# Mutating a nanobody against an Lrp/AsnC family regulator

The target, an Lrp/AsnC family transcriptional regulator from Actinomycetes: MIRRFTAELDLTALGRPVQALVAVHVYPPSRAVLQPFRDWVHTVPEVMGIFITTGSDDFLLHVAVSSTDELYSFVADRLTRHKEVMEVRTHIIYEHLTRRAIEATRPVTPPRNSGPS

The starting nanobody: QVQLQESGGGLVQAGGSLRLSCAASGRTDSINSVGWFRQAPGKEREFVATVIWNGGRTVYADFVKGRFTLSRDNAKNMVYLQMNSLKPEDTAVYYCGAVEGSRIIIRRPYLDYWGQGTQVTVSS

Here is the predicted structure of the unmutated complex.
Amino acid sequence: MIRRFTAELDLTALGRPVQALVAVHVYPPSRAVLQPFRDWVHTVPEVMGIFITTGSDDFLLHVAVSSTDELYSFVADRLTRHKEVMEVRTHIIYEHLTRRAIEATRPVTPPRNSGPS
Amino acid sequence: QVQLQESGGGLVQAGGSLRLSCAASGRTDSINSVGWFRQAPGKEREFVATVIWNGGRTVYADFVKGRFTLSRDNAKNMVYLQMNSLKPEDTAVYYCGAVEGSRIIIRRPYLDYWGQGTQVTVSS
């Protein structure tokens, strides 16, 4: 199943050589608070991707910027303006590897009744 | 280790001013944010103001409404809280706190280091 075709962009060539995962703790963790924050983050051009996770942090943001100073400015000037943001952790990404070919876990054709090992 | 020491608390009349100081010593190069929190009797410790150490950005609680100003002196490893137009509801123990590593505390009172606290009492 193919949802769309896309190109992988060179973030360094686009002036965004610094990538980070930015973990954001939000309080209270209610739908009324989480949904507006999610919607706002989705409009932010520095944010390449958003993961909404379980655990101690509510959001994990994939951020791409021109420098570590710009990363600090994103946290210090943008995220801090949100009253629901309690704590932030930053993790610089040195390497991001992705799988090019993804295998299905089930065949589309029913298997013949041969037993597994 | 990081050690924090507050000073400048005391008794003041409503409408008055106080300047709190927080002196940091030890391995201060690892500190990412420093903040002021306060605790009135029977209440939880609440956020007052935070400065993000590397960028100098300050964040204030809504109740401050421009009455308090947080500043720092990097050469002396000092953080100051200038409190003006003080009200009786500002009466509390004021704590300086800090975090290190990749942590950036904005409003959460779960910090790595705390000072001993300084009493601020505002009489009506």
């Amino acid at each position: 199943m193919i949802r769309r075709f896309t190109a992988e962009l060179d973030l360094t060539a686009l002036g965004r050589p610094v990538q980070a995962l930015v973990a954001v703790h939000v309080y209270p963790p209610s739908r009324a608070v989480l949904q507006p924050f999610r919607d706002w983050v989705h409009t932010v051009p520095e944010v390449m991707g958003i993961f909404i996770t379980t655990g101690s942090d509510d959001f994990l943001l994939h951020v791409a910027v021109s420098s570590t100073d710009e990363l600090y400015s994103f946290v210090a000037d943008r995220l801090t303006r949100h009253k629901e943001v309690m704590e932030v952790r930053t993790h610089i990404i040195y390497e991001h590897l992705t799988r090019r070919a993804i295998e299905a876990t089930r065949p589309v054709t029913p298997p013949r009744n041969s037993g597994p090992s | 280790q990081v050690q924090l020491q507050e000073s400048g608390g005391g008794l003041v009349q409503a409408g008055g001013s106080l300047r709190l100081s927080c002196a940091a010593s030890g391995r201060t190069d690892s500190i990412n944010s420093v903040g002021w929190f306060r605790q009135a009797p029977g209440k939880e410790r609440e956020f007052v103001a935070t400065v993000i150490w590397n960028g100098g950005r300050t964040v204030y609680a809504d109740f401050v409404k421009g009455r308090f100003t947080l500043s720092r002196d990097n050469a002396k490893n000092m953080v100051y809280l200038q409190m003006n137009s003080l009200k009786p509801e500002d009466t509390a123990v004021y704590y300086c706190g800090a975090v290190e590593g990749s942590r950036i505390i904005i409003r959460r009172p779960y910090l790595d280091y705390w000072g001993q606290g300084t009493q601020v009492t505002v009489s009506s």

The site consisted of a target helix carrying Tyr72, Ala76 and Thr80, a loop around Lys83, and a strand running from Met86. The binder's CDR2 lay against the helix, while its CDR3 hydrogen-bonded to the backbone of the strand and loop. Numbering is sequential along each chain, not an antibody scheme.

Every structure and binding outcome here was computed, not measured. Each step mutated the incumbent, the best design so far.

## Step 1: N54S and I106L

N54S and I106L, applied to the starting binder, yielded a looser predicted binder, with no reliable pose. In CDR2, Asn54 had packed against and hydrogen-bonded to target Tyr72, while Ile106 in CDR3 had rested on target Thr80 and Val88. Either change could have been responsible, and neither was kept.

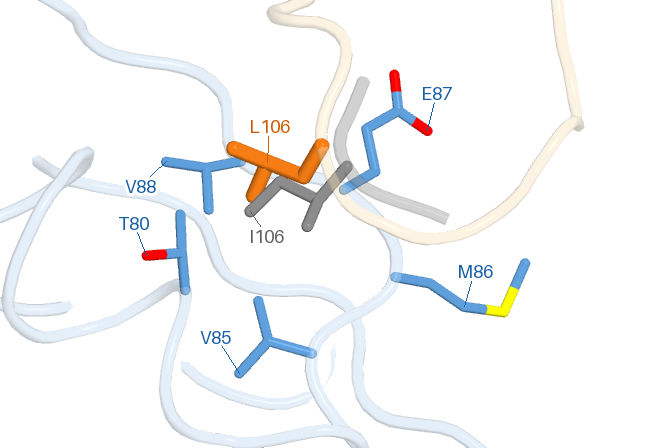
I106L near target Thr80, Met86 and Val88, with the old side chain gray, the new one orange and target residues blue. Dashes in these pictures mark polar contacts in a single prediction; some don't hold up in repeat predictions, and the text doesn't count them.

## Step 2: R57K and S102N

Provided R57K and S102N were present, the predicted hold tightened. Binder Arg57 had formed a salt bridge with target Asp77; Lys57 paired with Asp69 instead and hydrogen-bonded to Ser73. In CDR3, Ser102 had only grazed the target strand, whereas Asn102 packed on Arg89 and Thr90 and hydrogen-bonded to the Thr90 backbone and His91. That plausibly extended the strand pairing, though either mutation could have helped. This became the incumbent.

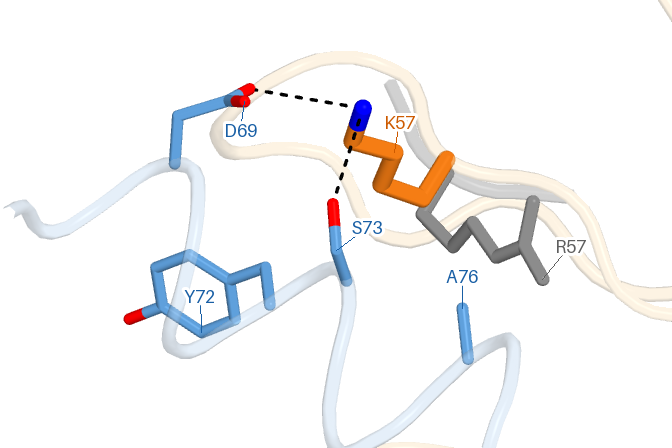
R57K by target Asp69, Tyr72, Ser73 and Ala76, with the old binder laid onto the new pose.

## Step 3: G55S and I105F

One would expect the G55S/I105F variant to bind more tightly than the incumbent. Neither old residue had made a steady contact in that design. Ser55 now touched target Tyr72, and Phe105 packed on target Thr80 and Val88, with a backbone hydrogen bond to Val88. The ring probably filled space between helix and strand. Although binder Lys57 lost its bridge to Asp69, both mutations were carried forward.

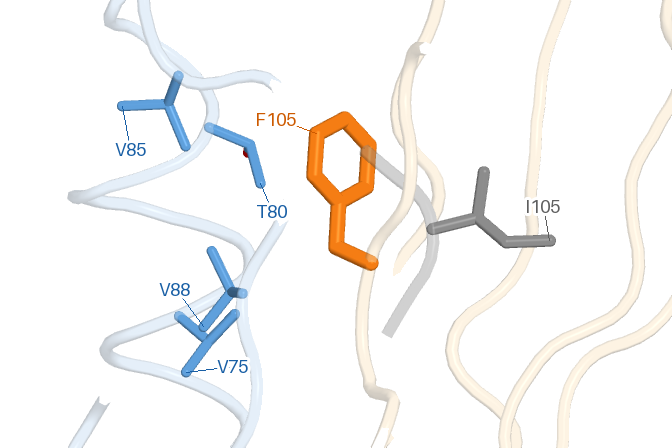
I105F with target Val75, Thr80, Val85 and Val88.

## Step 4: V59I and R107Y

As for V59I with R107Y, predicted binding was far looser, and no dependable pose emerged. Binder Val59 had touched target Thr80. Arg107 had hydrogen-bonded to the target backbone at Thr80, His82, Val85 and Met86. Tyrosine cannot copy arginine's fan of hydrogen-bond donors, a likely but not isolated cause. The incumbent stayed.

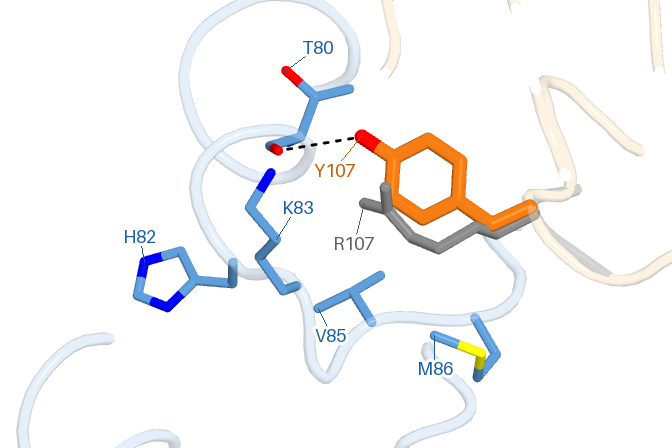
R107Y beside target Thr80, His82, Lys83, Val85 and Met86.

## Step 5: I104P and R107N

With I104P and R107N, the modelled grip was far worse, and the pair was dropped. Binder Ile104 had packed on target Tyr72, Val75 and Thr90 and bonded to the Val88 backbone. Proline lacks the backbone NH used in strand pairing, and asparagine lacks arginine's reach, so either might explain why no credible pose was found.

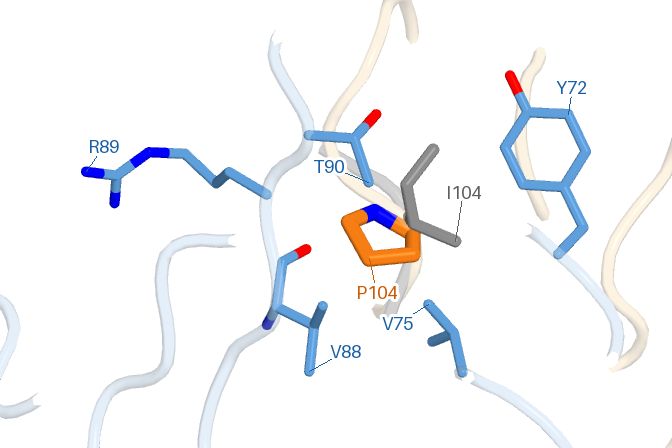
I104P near target Tyr72, Val75, Val88 and Thr90, with the variant laid onto the earlier design's pose.

## Step 6: I52L and F105S

I52L and F105S yielded a looser predicted binder and were not kept. In CDR2, Leu52 touched target Ala76 just as isoleucine had. Ser105, however, merely brushed target Met86 and Glu87, giving up the ring's contacts with Thr80 and Val88. Binder Lys57 also came near the like-charged target Arg81. The missing ring seemed the likelier cause.

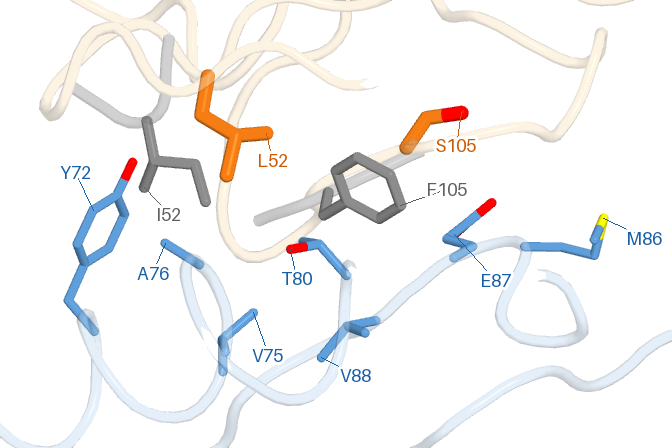
F105S and I52L with target Ala76, Thr80, Met86, Glu87 and Val88.

## Step 7: R103E and I104L

Once R103E and I104L were present, the computed hold loosened. Leu104 retained isoleucine's contacts. Next door in CDR3, Arg103 had formed a salt bridge with target Glu87, and Glu103 put a negative charge beside that same carboxylate. Repulsion was the natural inference, and the incumbent stood.

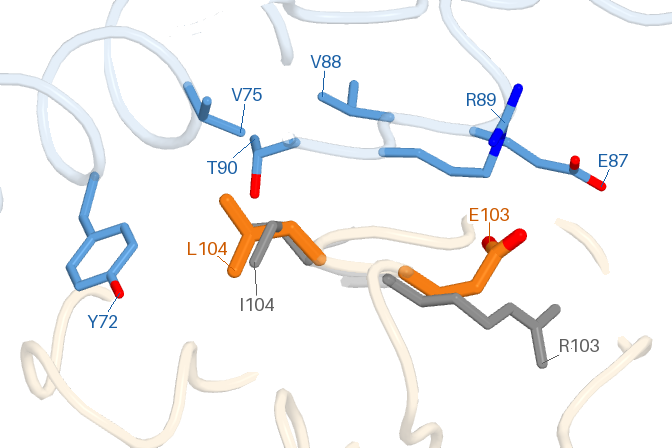
I104L and R103E with target Tyr72, Val75, Glu87 and Thr90.

## Step 8: F105L and R107L

One would expect the F105L/R107L variant to bind far more weakly. It had no trustworthy pose and was discarded. Leucine offered less surface than Phe105 for target Thr80 and Val88, and at binder position 107 it had no side-chain donors for the target loop.

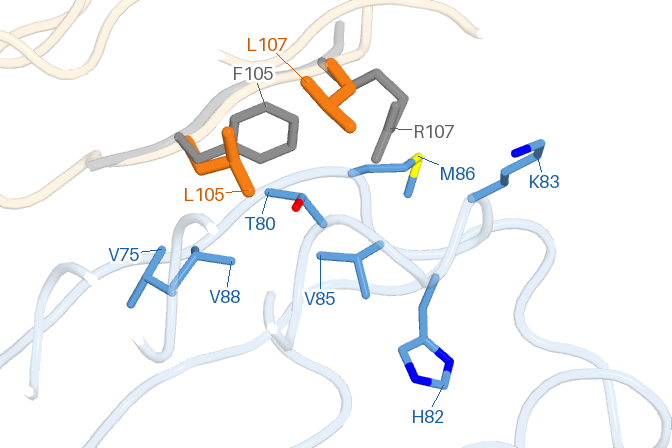
F105L and R107L near target Thr80, His82, Val85 and Val88.

## Step 9: I104A and F105Y

Regarding I104A with F105Y, predicted binding was far looser, so the incumbent remained. Ala104 kept the backbone bond to target Val88 but lost the packing on Tyr72, Val75 and Thr90. Tyr105 preserved the ring's contacts and added target Val85, yet binder Arg107 lost its bonds to Thr80 and His82. The cost may have come from alanine's small size, the added hydroxyl, or both.

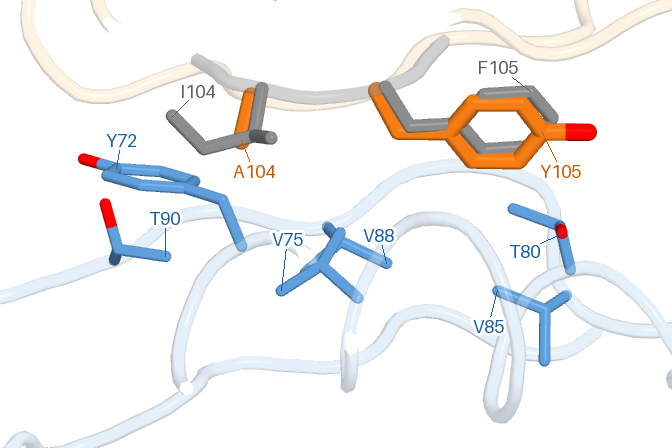
F105Y and I104A with target Tyr72, Val75, Thr80, Val85 and Val88.

## Step 10: N102Y and F105H

With N102Y and F105H, the predicted grip was far worse, with no convincing pose. Tyrosine replaced the small amide of a binder residue that had bonded to target Thr90 and His91, and histidine put a polar ring where Phe105 had met target Val88. Both were plausible liabilities, and neither was retained.

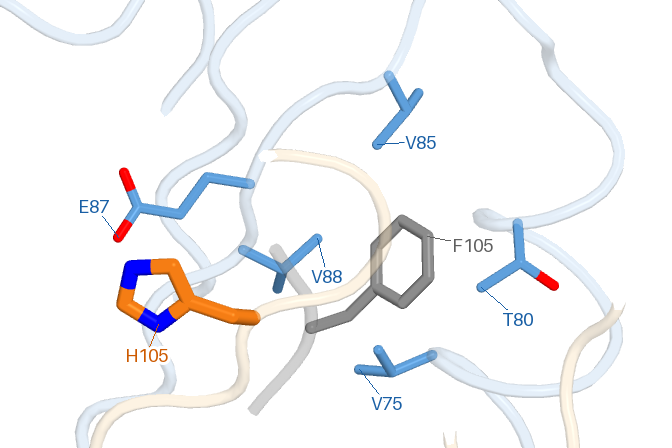
F105H near target Val75, Thr80, Val85 and Val88.

## Step 11: I106K and R107E

I106K and R107E yielded a far looser predicted binder that could not be placed reliably, and the incumbent stayed. Binder Ile106 had rested on target Glu87. Lysine might have suited that neighbor, but Glu107 offered a negative charge to backbone oxygens that had presumably favored arginine's positive one.

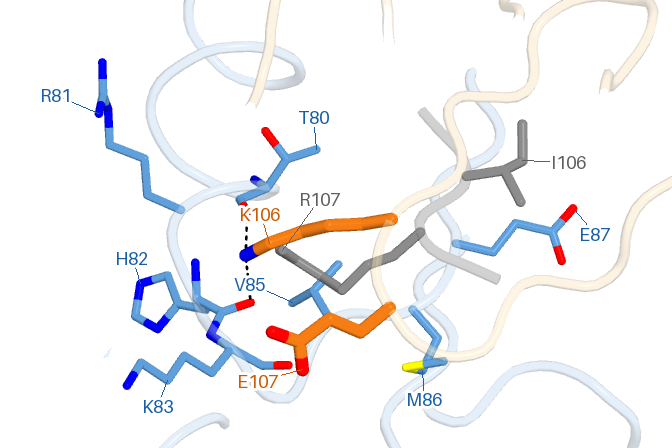
R107E and I106K near target Thr80, His82, Val85, Met86 and Glu87.

## Step 12: K57H and I104V

Provided K57H and I104V were present, the modelled hold tightened, making this the new incumbent. Binder Lys57, which by then lay on target Ala76 and paired with Asp77, gave way to a histidine packing on Tyr72 and Ser73. Val104 kept target Tyr72, Thr90 and the Val88 backbone bond, but lost Val75. Valine's β-branching suits a strand, as isoleucine's does, but the contacts did not clearly explain the gain.

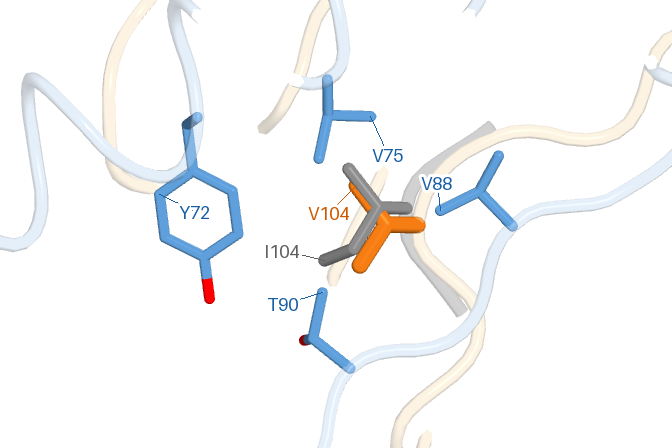
I104V with target Tyr72, Val75, Val88 and Thr90.

## Step 13: N32S and I106K

One would expect the N32S/I106K variant to bind more weakly, and it was set aside. Position 32, in CDR1, made no steady contact either way. Lys106 packed on target Glu87 as isoleucine had, without forming a salt bridge. Meanwhile binder Arg103 lost its bridge to Glu87 and Val104 lost target Tyr72, suggesting an indirect disturbance of CDR3.

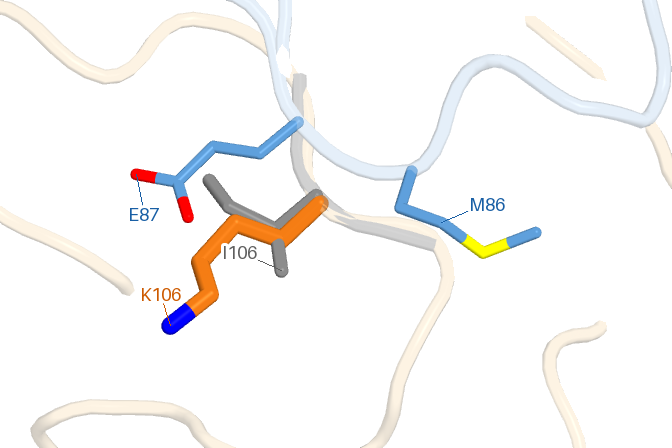
I106K beside target Met86 and Glu87.

## Step 14: V59K and V104G

As for V59K with V104G, computed binding was far looser, with no reliable pose. Lysine put a charge where binder Val59 had packed on target Ala76 and Thr80. Glycine removed the side chain that met target Tyr72 and Thr90, and probably made CDR3 floppier. Neither was kept.

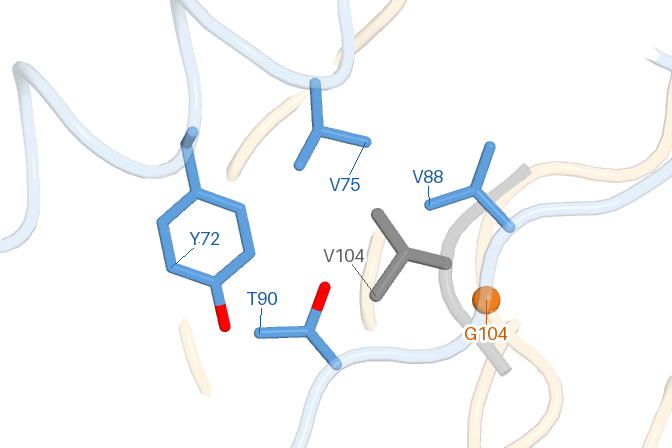
V104G near target Tyr72, Val75, Val88 and Thr90.

## Step 15: V104F and F105R

With V104F and F105R, the predicted grip was worse. Phe104 added packing on target Val75 and Val88, while Arg105 left Thr80 and Val88 for a salt bridge with Glu87. The pose shifted, and binder Asp62, in the framework, lost its bridge to target Lys83. The new contacts apparently did not compensate, and the incumbent stood.

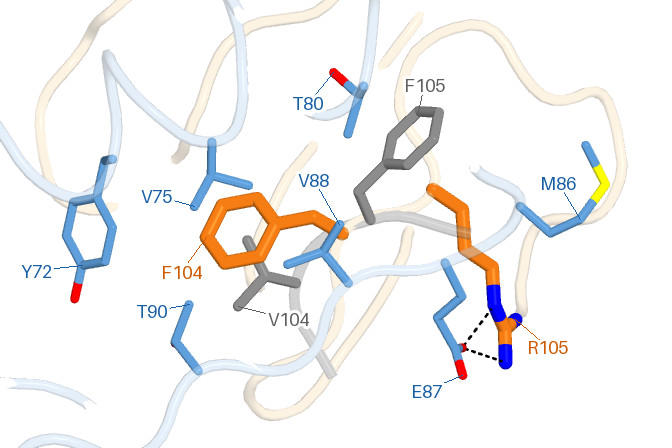
V104F and F105R with target Tyr72, Val75, Thr80, Glu87 and Val88.

## Step 16: V104M and I106L

V104M and I106L yielded a far looser predicted binder and were dropped. Met104 still met target Tyr72, Val88 and Thr90, and Leu106 still touched target Glu87, so the contacts did not explain it. Both mutations removed β-branching, which may have helped CDR3 stay extended.

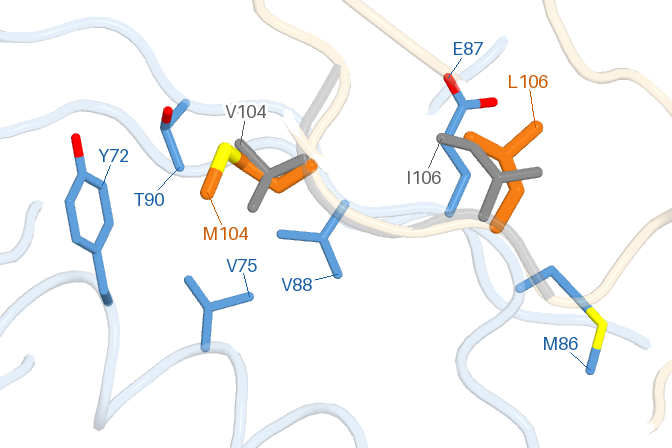
V104M and I106L with target Tyr72, Glu87, Val88 and Thr90.

## Step 17: S55A and F105A

Once S55A and F105A were present, the predicted hold loosened greatly. Ala55 only skimmed target Tyr72, where serine had packed. Ala105 lost target Thr80 and Val88, and its binder neighbors Val104 and Ile106 shed contacts too. This echoed F105S, again pointing to the missing ring. The incumbent stayed.

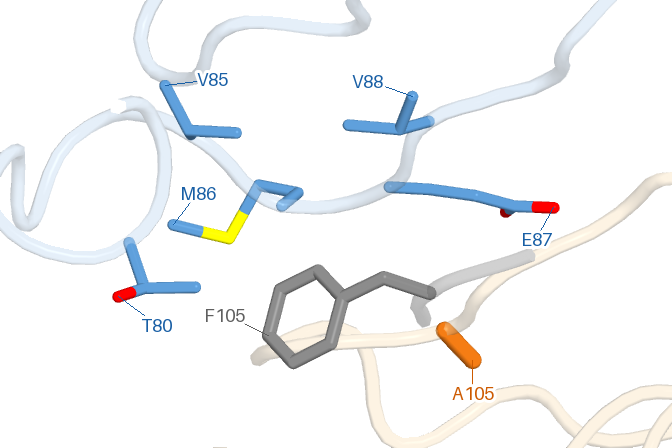
F105A with target Thr80, Met86, Glu87 and Val88.

## Step 18: F105H and R107K

One would expect the F105H/R107K variant to bind far more weakly. It gave no dependable pose and was not kept. Lysine preserved the charge of binder Arg107 but not the flat guanidinium that had spanned the target loop. With histidine also replacing Phe105, the blame could not be assigned.

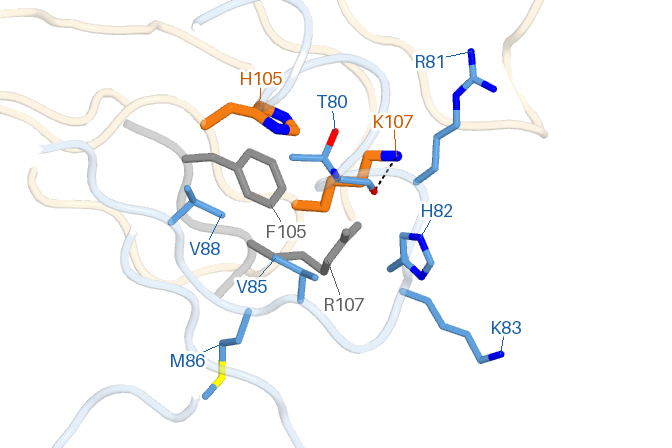
R107K and F105H near target Thr80, His82, Lys83, Val85 and Val88.

## What this target wants from a binder

The best design came from step 12 and carried G55S, R57H, S102N, I104V and I105F: QVQLQESGGGLVQAGGSLRLSCAASGRTDSINSVGWFRQAPGKEREFVATVIWNSGHTVYADFVKGRFTLSRDNAKNMVYLQMNSLKPEDTAVYYCGAVEGNRVFIRRPYLDYWGQGTQVTVSS

It was predicted to bind far better than the start, with moderate confidence in the interface.

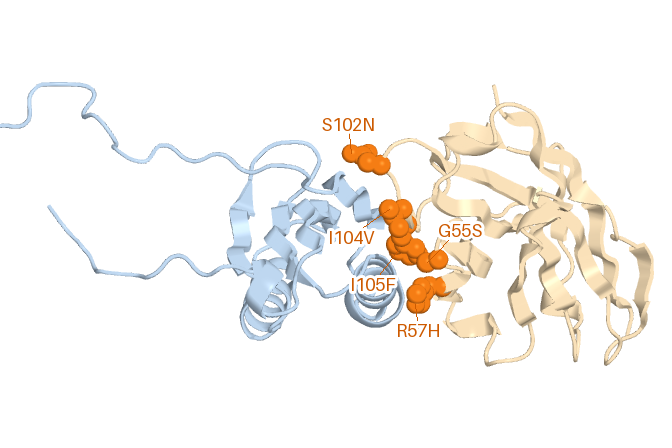
The whole final complex, target pale blue and binder pale orange, with side chains that differ from the start as orange spheres.

Because mutations came in pairs, single-position preferences remained inferences. The predictions favored a CDR3 that paired with the target backbone at Met86, Val88 and Thr90. Along it, they favored a small amide at binder position 102 for target His91, arginine at 103 for Glu87, and valine or isoleucine at 104 against Tyr72 and Thr90. They also favored phenylalanine at 105 over Thr80 and Val88, isoleucine at 106, and arginine at 107 for the loop backbone.

Against the target helix, the favored CDR2 had Ile52, Ser55 and His57 around Tyr72, and Val59 on Ala76 and Thr80. Binder Asp62 paired with target Lys83.

The predictions argued most consistently against replacing binder Arg107, since every variant that did so lacked a reliable pose. They also disfavored small or polar residues at 105, a negative charge at 103, and loss of β-branching at 104 or 106, even when the contacts looked intact.